A tryptophan stands out on one helix of the regulatory protein RecX, its broad ring forming a hydrophobic patch with a nearby valine amid many charged side chains. This site was the target of a 92-residue minibinder.

Target sequence: MKSEVLQKLARYCAYQERCKWEIQVKMDSFLVLPEDQQAYLDWLEDNNYLNQERFARLFVRSKFNQKSWGRNKIKFELKRLQVSDALVQTALSELRELPYESTLESMLNEKFKHLKDLNDWAKKQKCYQYAMRKGFEPDLISLYIQQLN

Starting binder sequence: RILKYGKFTLDVDNSSLDEIFTFVRKNMVELQKFRREVKDNAKKADAPAKMKEYRRLKAEFIQYVEDNLGELLPEDLADVFRADDKGNDDDN

Computed backbone of the complex, before any changes:
Amino acid sequence: MKSEVLQKLARYCAYQERCKWEIQVKMDSFLVLPEDQQAYLDWLEDNNYLNQERFARLFVRSKFNQKSWGRNKIKFELKRLQVSDALVQTALSELRELPYESTLESMLNEKFKHLKDLNDWAKKQKCYQYAMRKGFEPDLISLYIQQLN
Amino acid sequence: RILKYGKFTLDVDNSSLDEIFTFVRKNMVELQKFRREVKDNAKKADAPAKMKEYRRLKAEFIQYVEDNLGELLPEDLADVFRADDKGNDDDN
């Protein structure tokens, strides 16, 4: 392993929590040969720069707090980041400590208030589609849609 | 559905996510090899034009990936690739 590459990778991880595949992409940009990459990953993990669970837990909290993503969208994106199914389920437990349902309710109320020139049924359909795109569960969306006035 | 870009092909319908990601990574490595060669020959008169060509080719590939694979890959993938040049350029 080259010391210059280790320093660049450690700085990359220190700037922001990274998942394994993000680090692999970075190593590709340094033209690190595939057979050499595992040694860098092992070193980063051994020195606590890389931790898939820590990444996934932060990802869940960050995407919920910053983008108002529901469970389905967060799960989908974590799987695309090649986080294992077991770690995804572990990380989603972070939502238990967050205002998940009240955020959905507030989001739906805000969307409903800003829709113009539509009857209530049409407004509710647009709110439903909006919350579905954010990745919230259909049954939960339907519950809060019924409460819109 | 068969994608062909540069010297690589991908059978999307019969590929795992890892194989799809590998297709993207292999193409990015070829772009980085081009960029490295331009930097190694930075004193040649055509180096600025070749660096501009590199940026154009990279942008085209990222757009191709978004258009053809965007639903299968992470939403922020393009941002990760775009940021790589800033980290690799040792500007001054």

All complexes were modelled, and the outcomes drawn from them are predictions, not measurements. Initially, binder helices 1 and 3 covered target Trp21 and Val25, while the loop before helix 3 met target Lys63, Lys73 and Arg80. Each mutant was compared with the parent sequence, meaning the best design up to that point.

## Glu75 to Leu

Swapping binder Glu75 to Leu was predicted to be damaging. This loop glutamate had formed a salt bridge with target Lys73 and rested against Trp69, and the mutant could not be placed with confidence. The salt bridge probably outweighed any repulsion from nearby target Glu77.

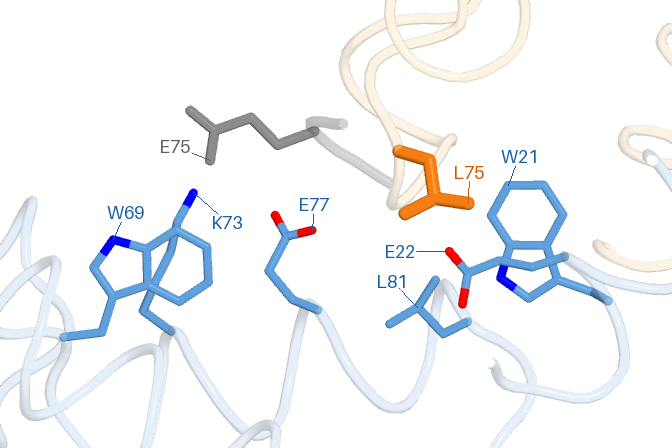
Glu75 (gray) to Leu (orange), overlaid on the parent pose, with target residues including Trp69, Lys73 and Glu77 in blue. These views use one predicted model apiece and draw its polar contacts as dashes; a bond that most other predictions lack is treated as absent in the text.

## Asp18 to Leu

In binder helix 1, Asp18 to Leu was expected to reduce affinity. The aspartate had only grazed target Gln82, yet the mutant had no reliable modelled position. So marginal a contact does not explain the loss.

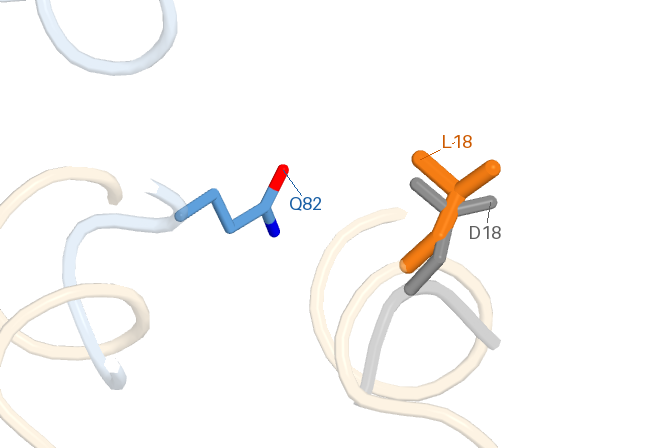
Asp18 to Leu, overlaid on the parent pose beside target Gln82.

## Lys33 to Gln

The swap of Lys33 to Gln, also in binder helix 1, was predicted to diminish binding. Lysine had lain against target Leu31, and without it the arrangement of the complex became uncertain. Its long hydrocarbon stem may suit leucine better than the shorter glutamine does.

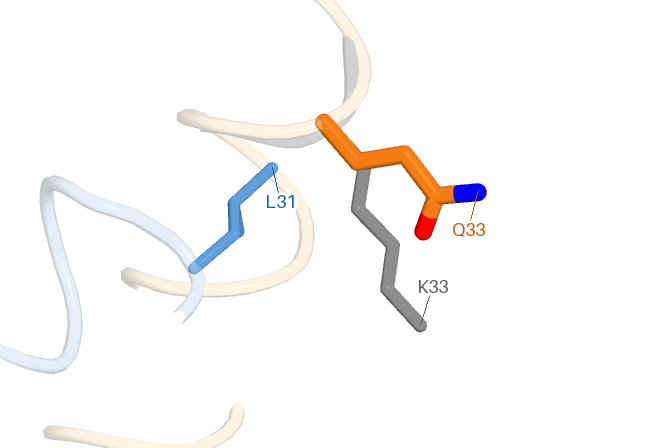
Lys33 to Gln, superimposed on the parent pose near target Leu31.

## Asn88 to Glu

Reduced affinity was expected from Asn88 to Glu, in the binder's tail. Asparagine had hydrogen-bonded to target Ser29 and touched Phe30, whereas the mutant found no dependable fit. A longer, charged side chain may have been unable to keep that geometry.

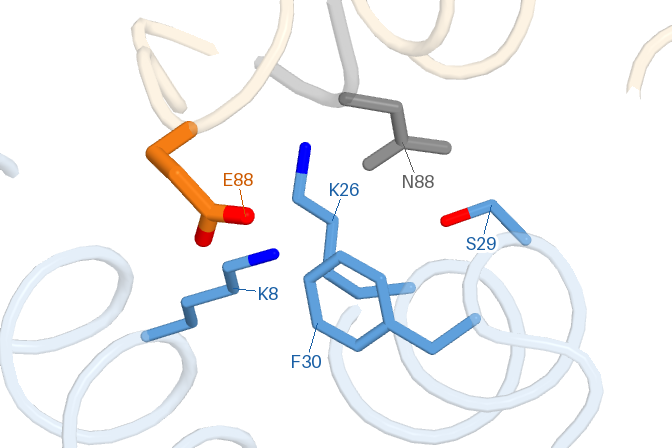
Asn88 to Glu on the parent pose, with target Lys8, Lys26, Ser29 and Phe30.

## Arg25 to Gln and Val80 to Ile

Together, binder Arg25 to Gln and Val80 to Ile were predicted to be damaging. From helix 1, arginine had made a salt bridge to target Asp28 and a hydrogen bond to Gln37. The valine, in helix 3, had merely skimmed the patch around target Trp21. No trustworthy complex emerged, plausibly because the charge pair was gone, although neither swap was tested alone.

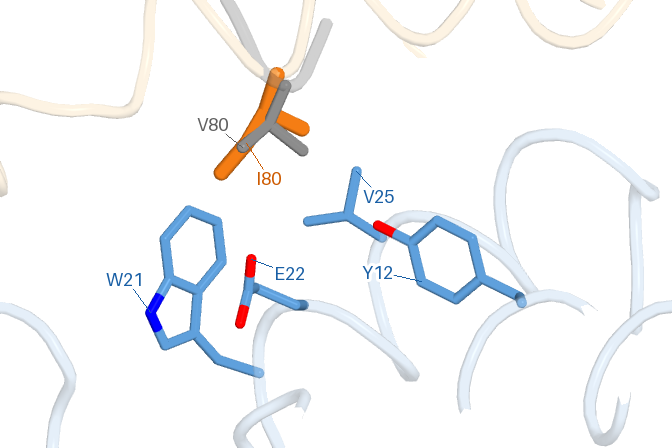
Val80 to Ile on the parent pose, with target Tyr12, Trp21, Glu22 and Val25.

## Pro74 to Tyr

Changing binder Pro74 to Tyr was predicted to diminish binding. This loop proline had nestled against target Arg80 and Leu81, and the mutant's placement was doubtful. Tyrosine may have been too bulky, or the loop may have needed proline's rigidity.

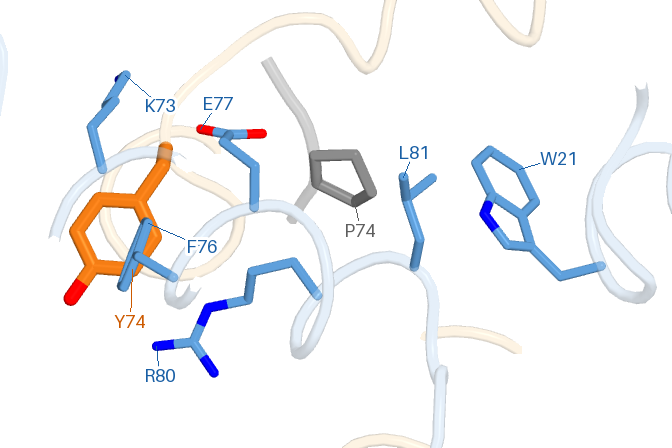
Pro74 to Tyr, overlaid on the parent pose near target Phe76, Arg80 and Leu81.

## Asp18 to Ser

Binder Asp18 to Ser was predicted to be tolerated, with no real change, and was not adopted. Serine brushed target Gln82 just as aspartate had. Given the earlier leucine result, this position seemed to prefer a small polar residue without requiring a charge.

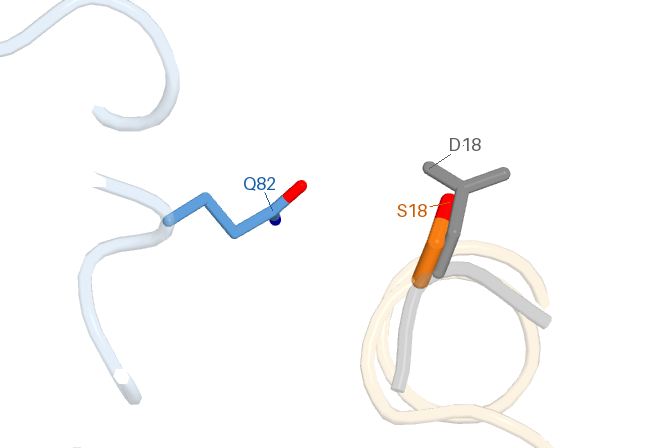
Asp18 to Ser beside target Gln82.

## Phe21 to Val and Val80 to Ile

Pairing binder Phe21 to Val with Val80 to Ile was expected to reduce affinity. The helix 1 phenylalanine had covered target Trp21 and Val25, and the mutant lacked a convincing docked position. Losing the ring could have uncovered this patch, but the isoleucine was present in both unfavorable double mutants and may have contributed.

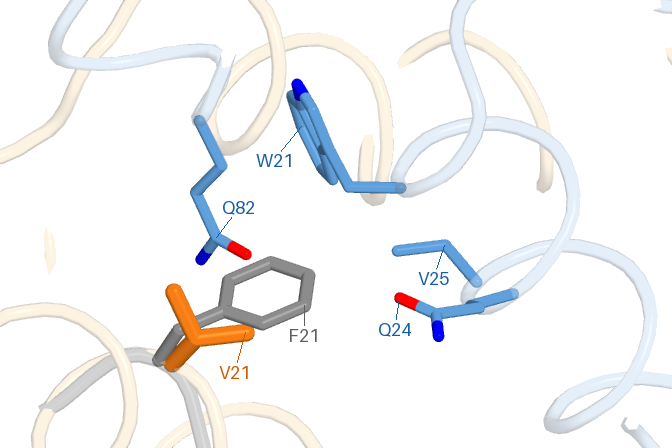
Phe21 to Val on the parent pose, with target Trp21, Gln24, Val25 and Gln82.

## Leu77 to Phe

In binder helix 3, Leu77 to Phe was predicted to boost binding greatly. Both side chains lay against target Trp21, but an aromatic ring probably offered the indole a broader, better-matched surface. Other binder residues gained packing too: Val80 against target Val25, Phe81 against target Trp21, and Asp91 against target Lys8. This mutant became the parent sequence.

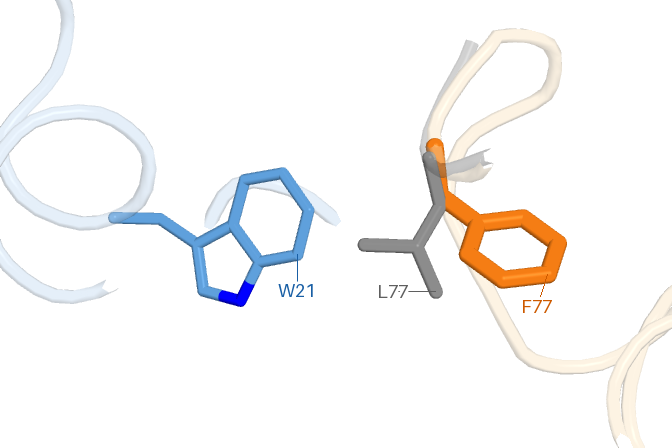
Leu77 to Phe beside target Trp21.

## Arg36 to Met

The swap of Arg36 to Met in binder helix 1 was predicted to be damaging. Arginine had leaned on target Leu31, which methionine scarcely reached, and binder Asn88 lost its packing with target Phe30. Reach apparently mattered more here than hydrophobicity.

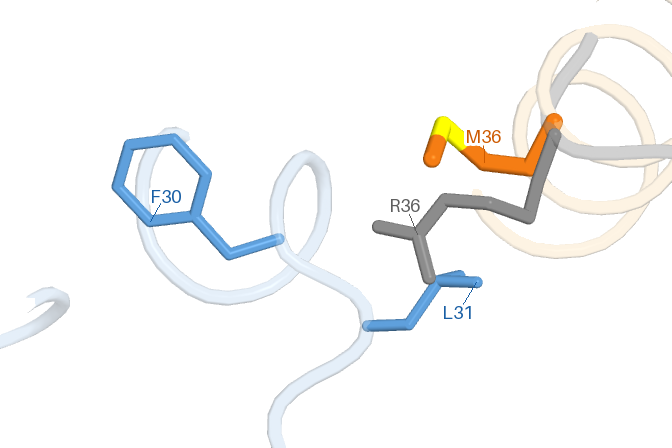
Arg36 to Met near target Phe30 and Leu31.

## Val80 to Phe and Asn88 to Asp

Diminished binding was predicted for binder Val80 to Phe combined with Asn88 to Asp. Phenylalanine kept valine's contacts with target Trp21 and Val25 and added Glu22. Aspartate, however, lost the hydrogen bonds to target Ser29 and hardly met Phe30. Binder Asp84 also lost its bond to target Ser29, and binder Asp91 its packing with target Lys8. Removing asparagine's hydrogen-bond donor may have loosened the tail, though the swaps' effects could not be separated.

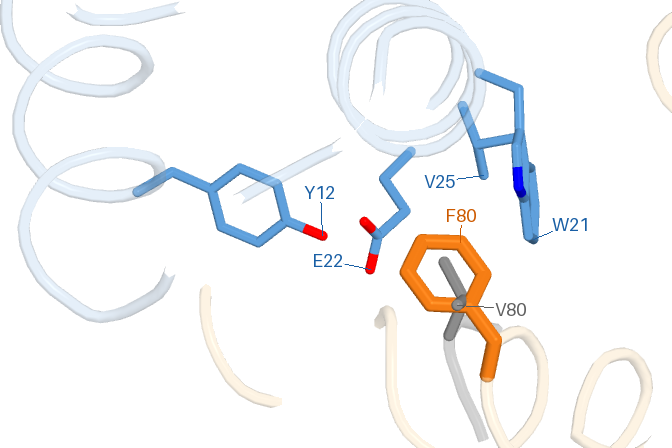
Val80 to Phe among target Tyr12, Trp21, Glu22 and Val25.

## Gln32 to Phe

Changing Gln32 to Phe in binder helix 1 was expected to enhance affinity. Glutamine had contacted target Ser29, while the ring spread across Asp28 as well. Binder Asp89 gained a salt bridge to target Lys26, although binder Asp84 and Asn88 lost hydrogen bonds to target Ser29. The wider packing and new charge pair presumably outweighed those losses, and the swap joined the parent sequence.

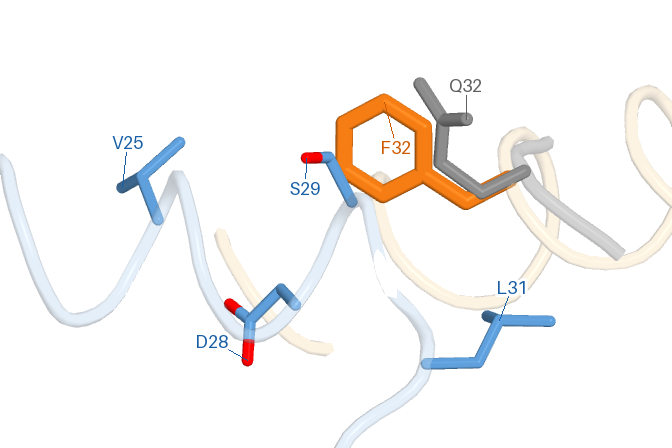
Gln32 to Phe with target Val25, Asp28, Ser29 and Leu31.

## Phe81 to Leu and Asp84 to Ala

In binder helix 3, Phe81 to Leu with Asp84 to Ala was predicted to be advantageous. Leucine kept the contact with target Val25 but gave up Trp21. Aspartate had lacked a stable partner, whereas alanine's backbone hydrogen-bonded to target Lys26 and Ser29. Binder Lys86 and Asn88 gained backbone bonds to target Lys26 and Lys8, respectively, and binder Val80 reached target Glu22, while binder Asp89 lost its salt bridge. Smaller side chains may have let the backbone settle closer. Neither swap could be credited alone, and both were carried forward.

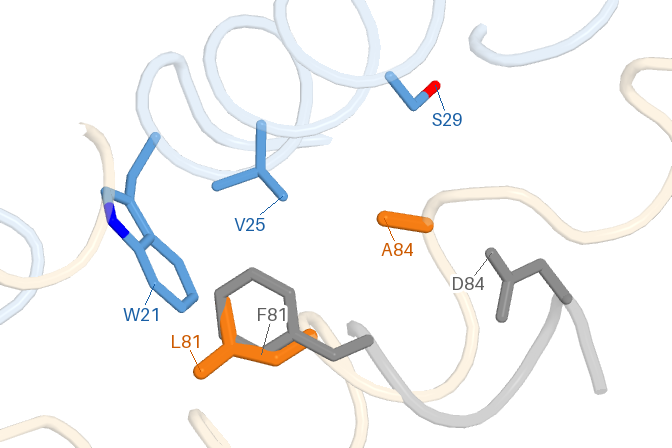
Phe81 to Leu and Asp84 to Ala with target Trp21, Val25 and Ser29.

## Asp85 to Tyr

Asp85 to Tyr, also in binder helix 3, was expected to reduce affinity sharply. Aspartate had lightly touched target Lys26 and Ser29, and tyrosine did little more at Val25 and Ser29. Contacts appeared elsewhere, including a salt bridge from binder Asp91 to target Lys8, but binder Lys86 and Asn88 lost their hydrogen bonds to target Lys26, and Asn88 its bond to Lys8. The bulky ring may have displaced the tail.

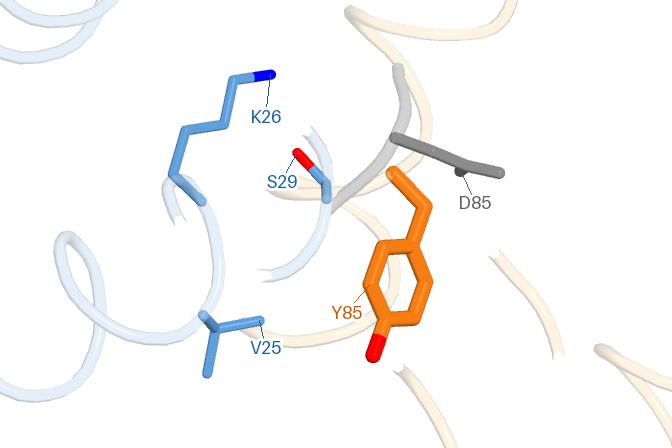
Asp85 to Tyr near target Val25, Lys26 and Ser29.

## Phe32 to Arg

Binding was predicted to diminish with binder Phe32 to Arg. Arginine hydrogen-bonded to the backbone of target Ser29 and lay along Ser29 and Leu31, but no longer covered Asp28. Although binder Arg25 picked up packing there, binder Asn88 lost its backbone bond to target Lys8. As the comparison with glutamine had suggested, a flat ring seemed to suit this surface better than a flexible polar chain.

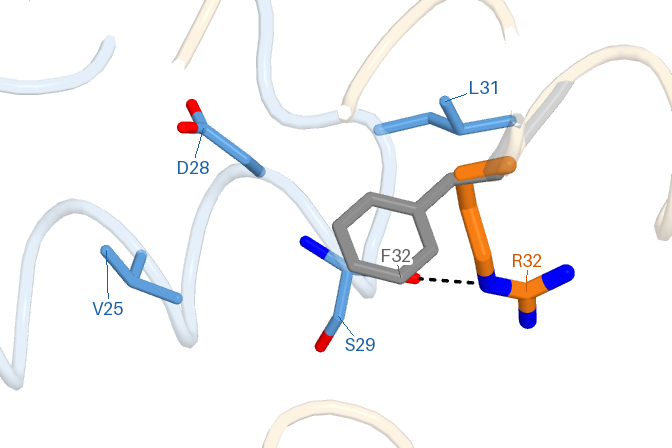
Phe32 to Arg with target Val25, Asp28, Ser29 and Leu31.

## Lys86 to Val

In the binder's tail, Lys86 to Val was predicted to be tolerated, leaving binding essentially unchanged. Both residues bonded to target Lys26 through the binder backbone, which probably made the side chain unimportant. The parent sequence kept its lysine.

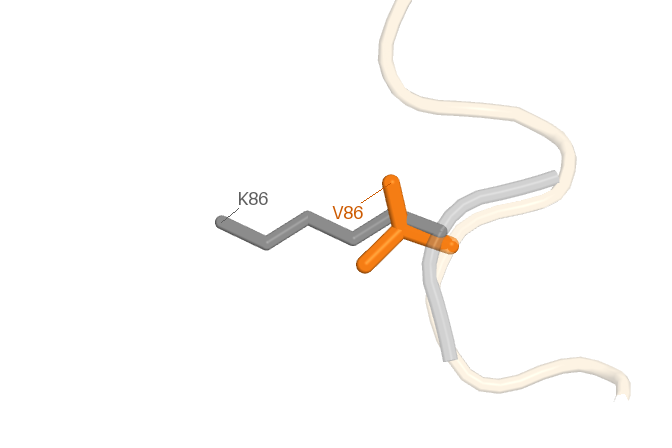
Lys86 to Val, with no target residue near enough to be shown.

## What the target wants from a binder

The best design combined Gln32 to Phe, Leu77 to Phe, Phe81 to Leu and Asp84 to Ala. Its interface was modelled with confidence, and it was predicted to bind far better than the start.

Final binder sequence: RILKYGKFTLDVDNSSLDEIFTFVRKNMVELFKFRREVKDNAKKADAPAKMKEYRRLKAEFIQYVEDNLGELLPEDFADVLRAADKGNDDDN

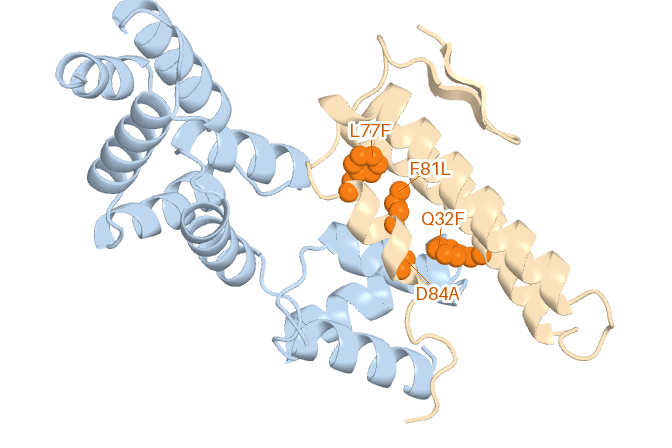
The final complex, with the target pale blue, the binder pale orange and the changed side chains as orange spheres.

The predictions favored aromatic rings at binder position 77, against target Trp21, and at position 32, across target Asp28 and Ser29. Binder Phe21, Val80 and Leu81 completed the hydrophobic cover, with Leu81 favored jointly with a small Ala84. Around this core, the preferred binder kept Arg25 opposite target Asp28, Glu75 opposite target Lys67 and Lys73, and compact Pro74 against target Arg80 and Leu81. It also kept long-stemmed Lys33 and Arg36 along target Leu31, and a hydrogen-bonding Asn88 in its tail.

The predictions disfavored tyrosine at binder position 74 and especially 85, leucine at 18 or 75, arginine at 32, and shorter neutral residues at 33 or 36. Mutants with an acid at 88 also fared poorly. Serine at 18 and valine at 86 were tolerated but brought no predicted gain.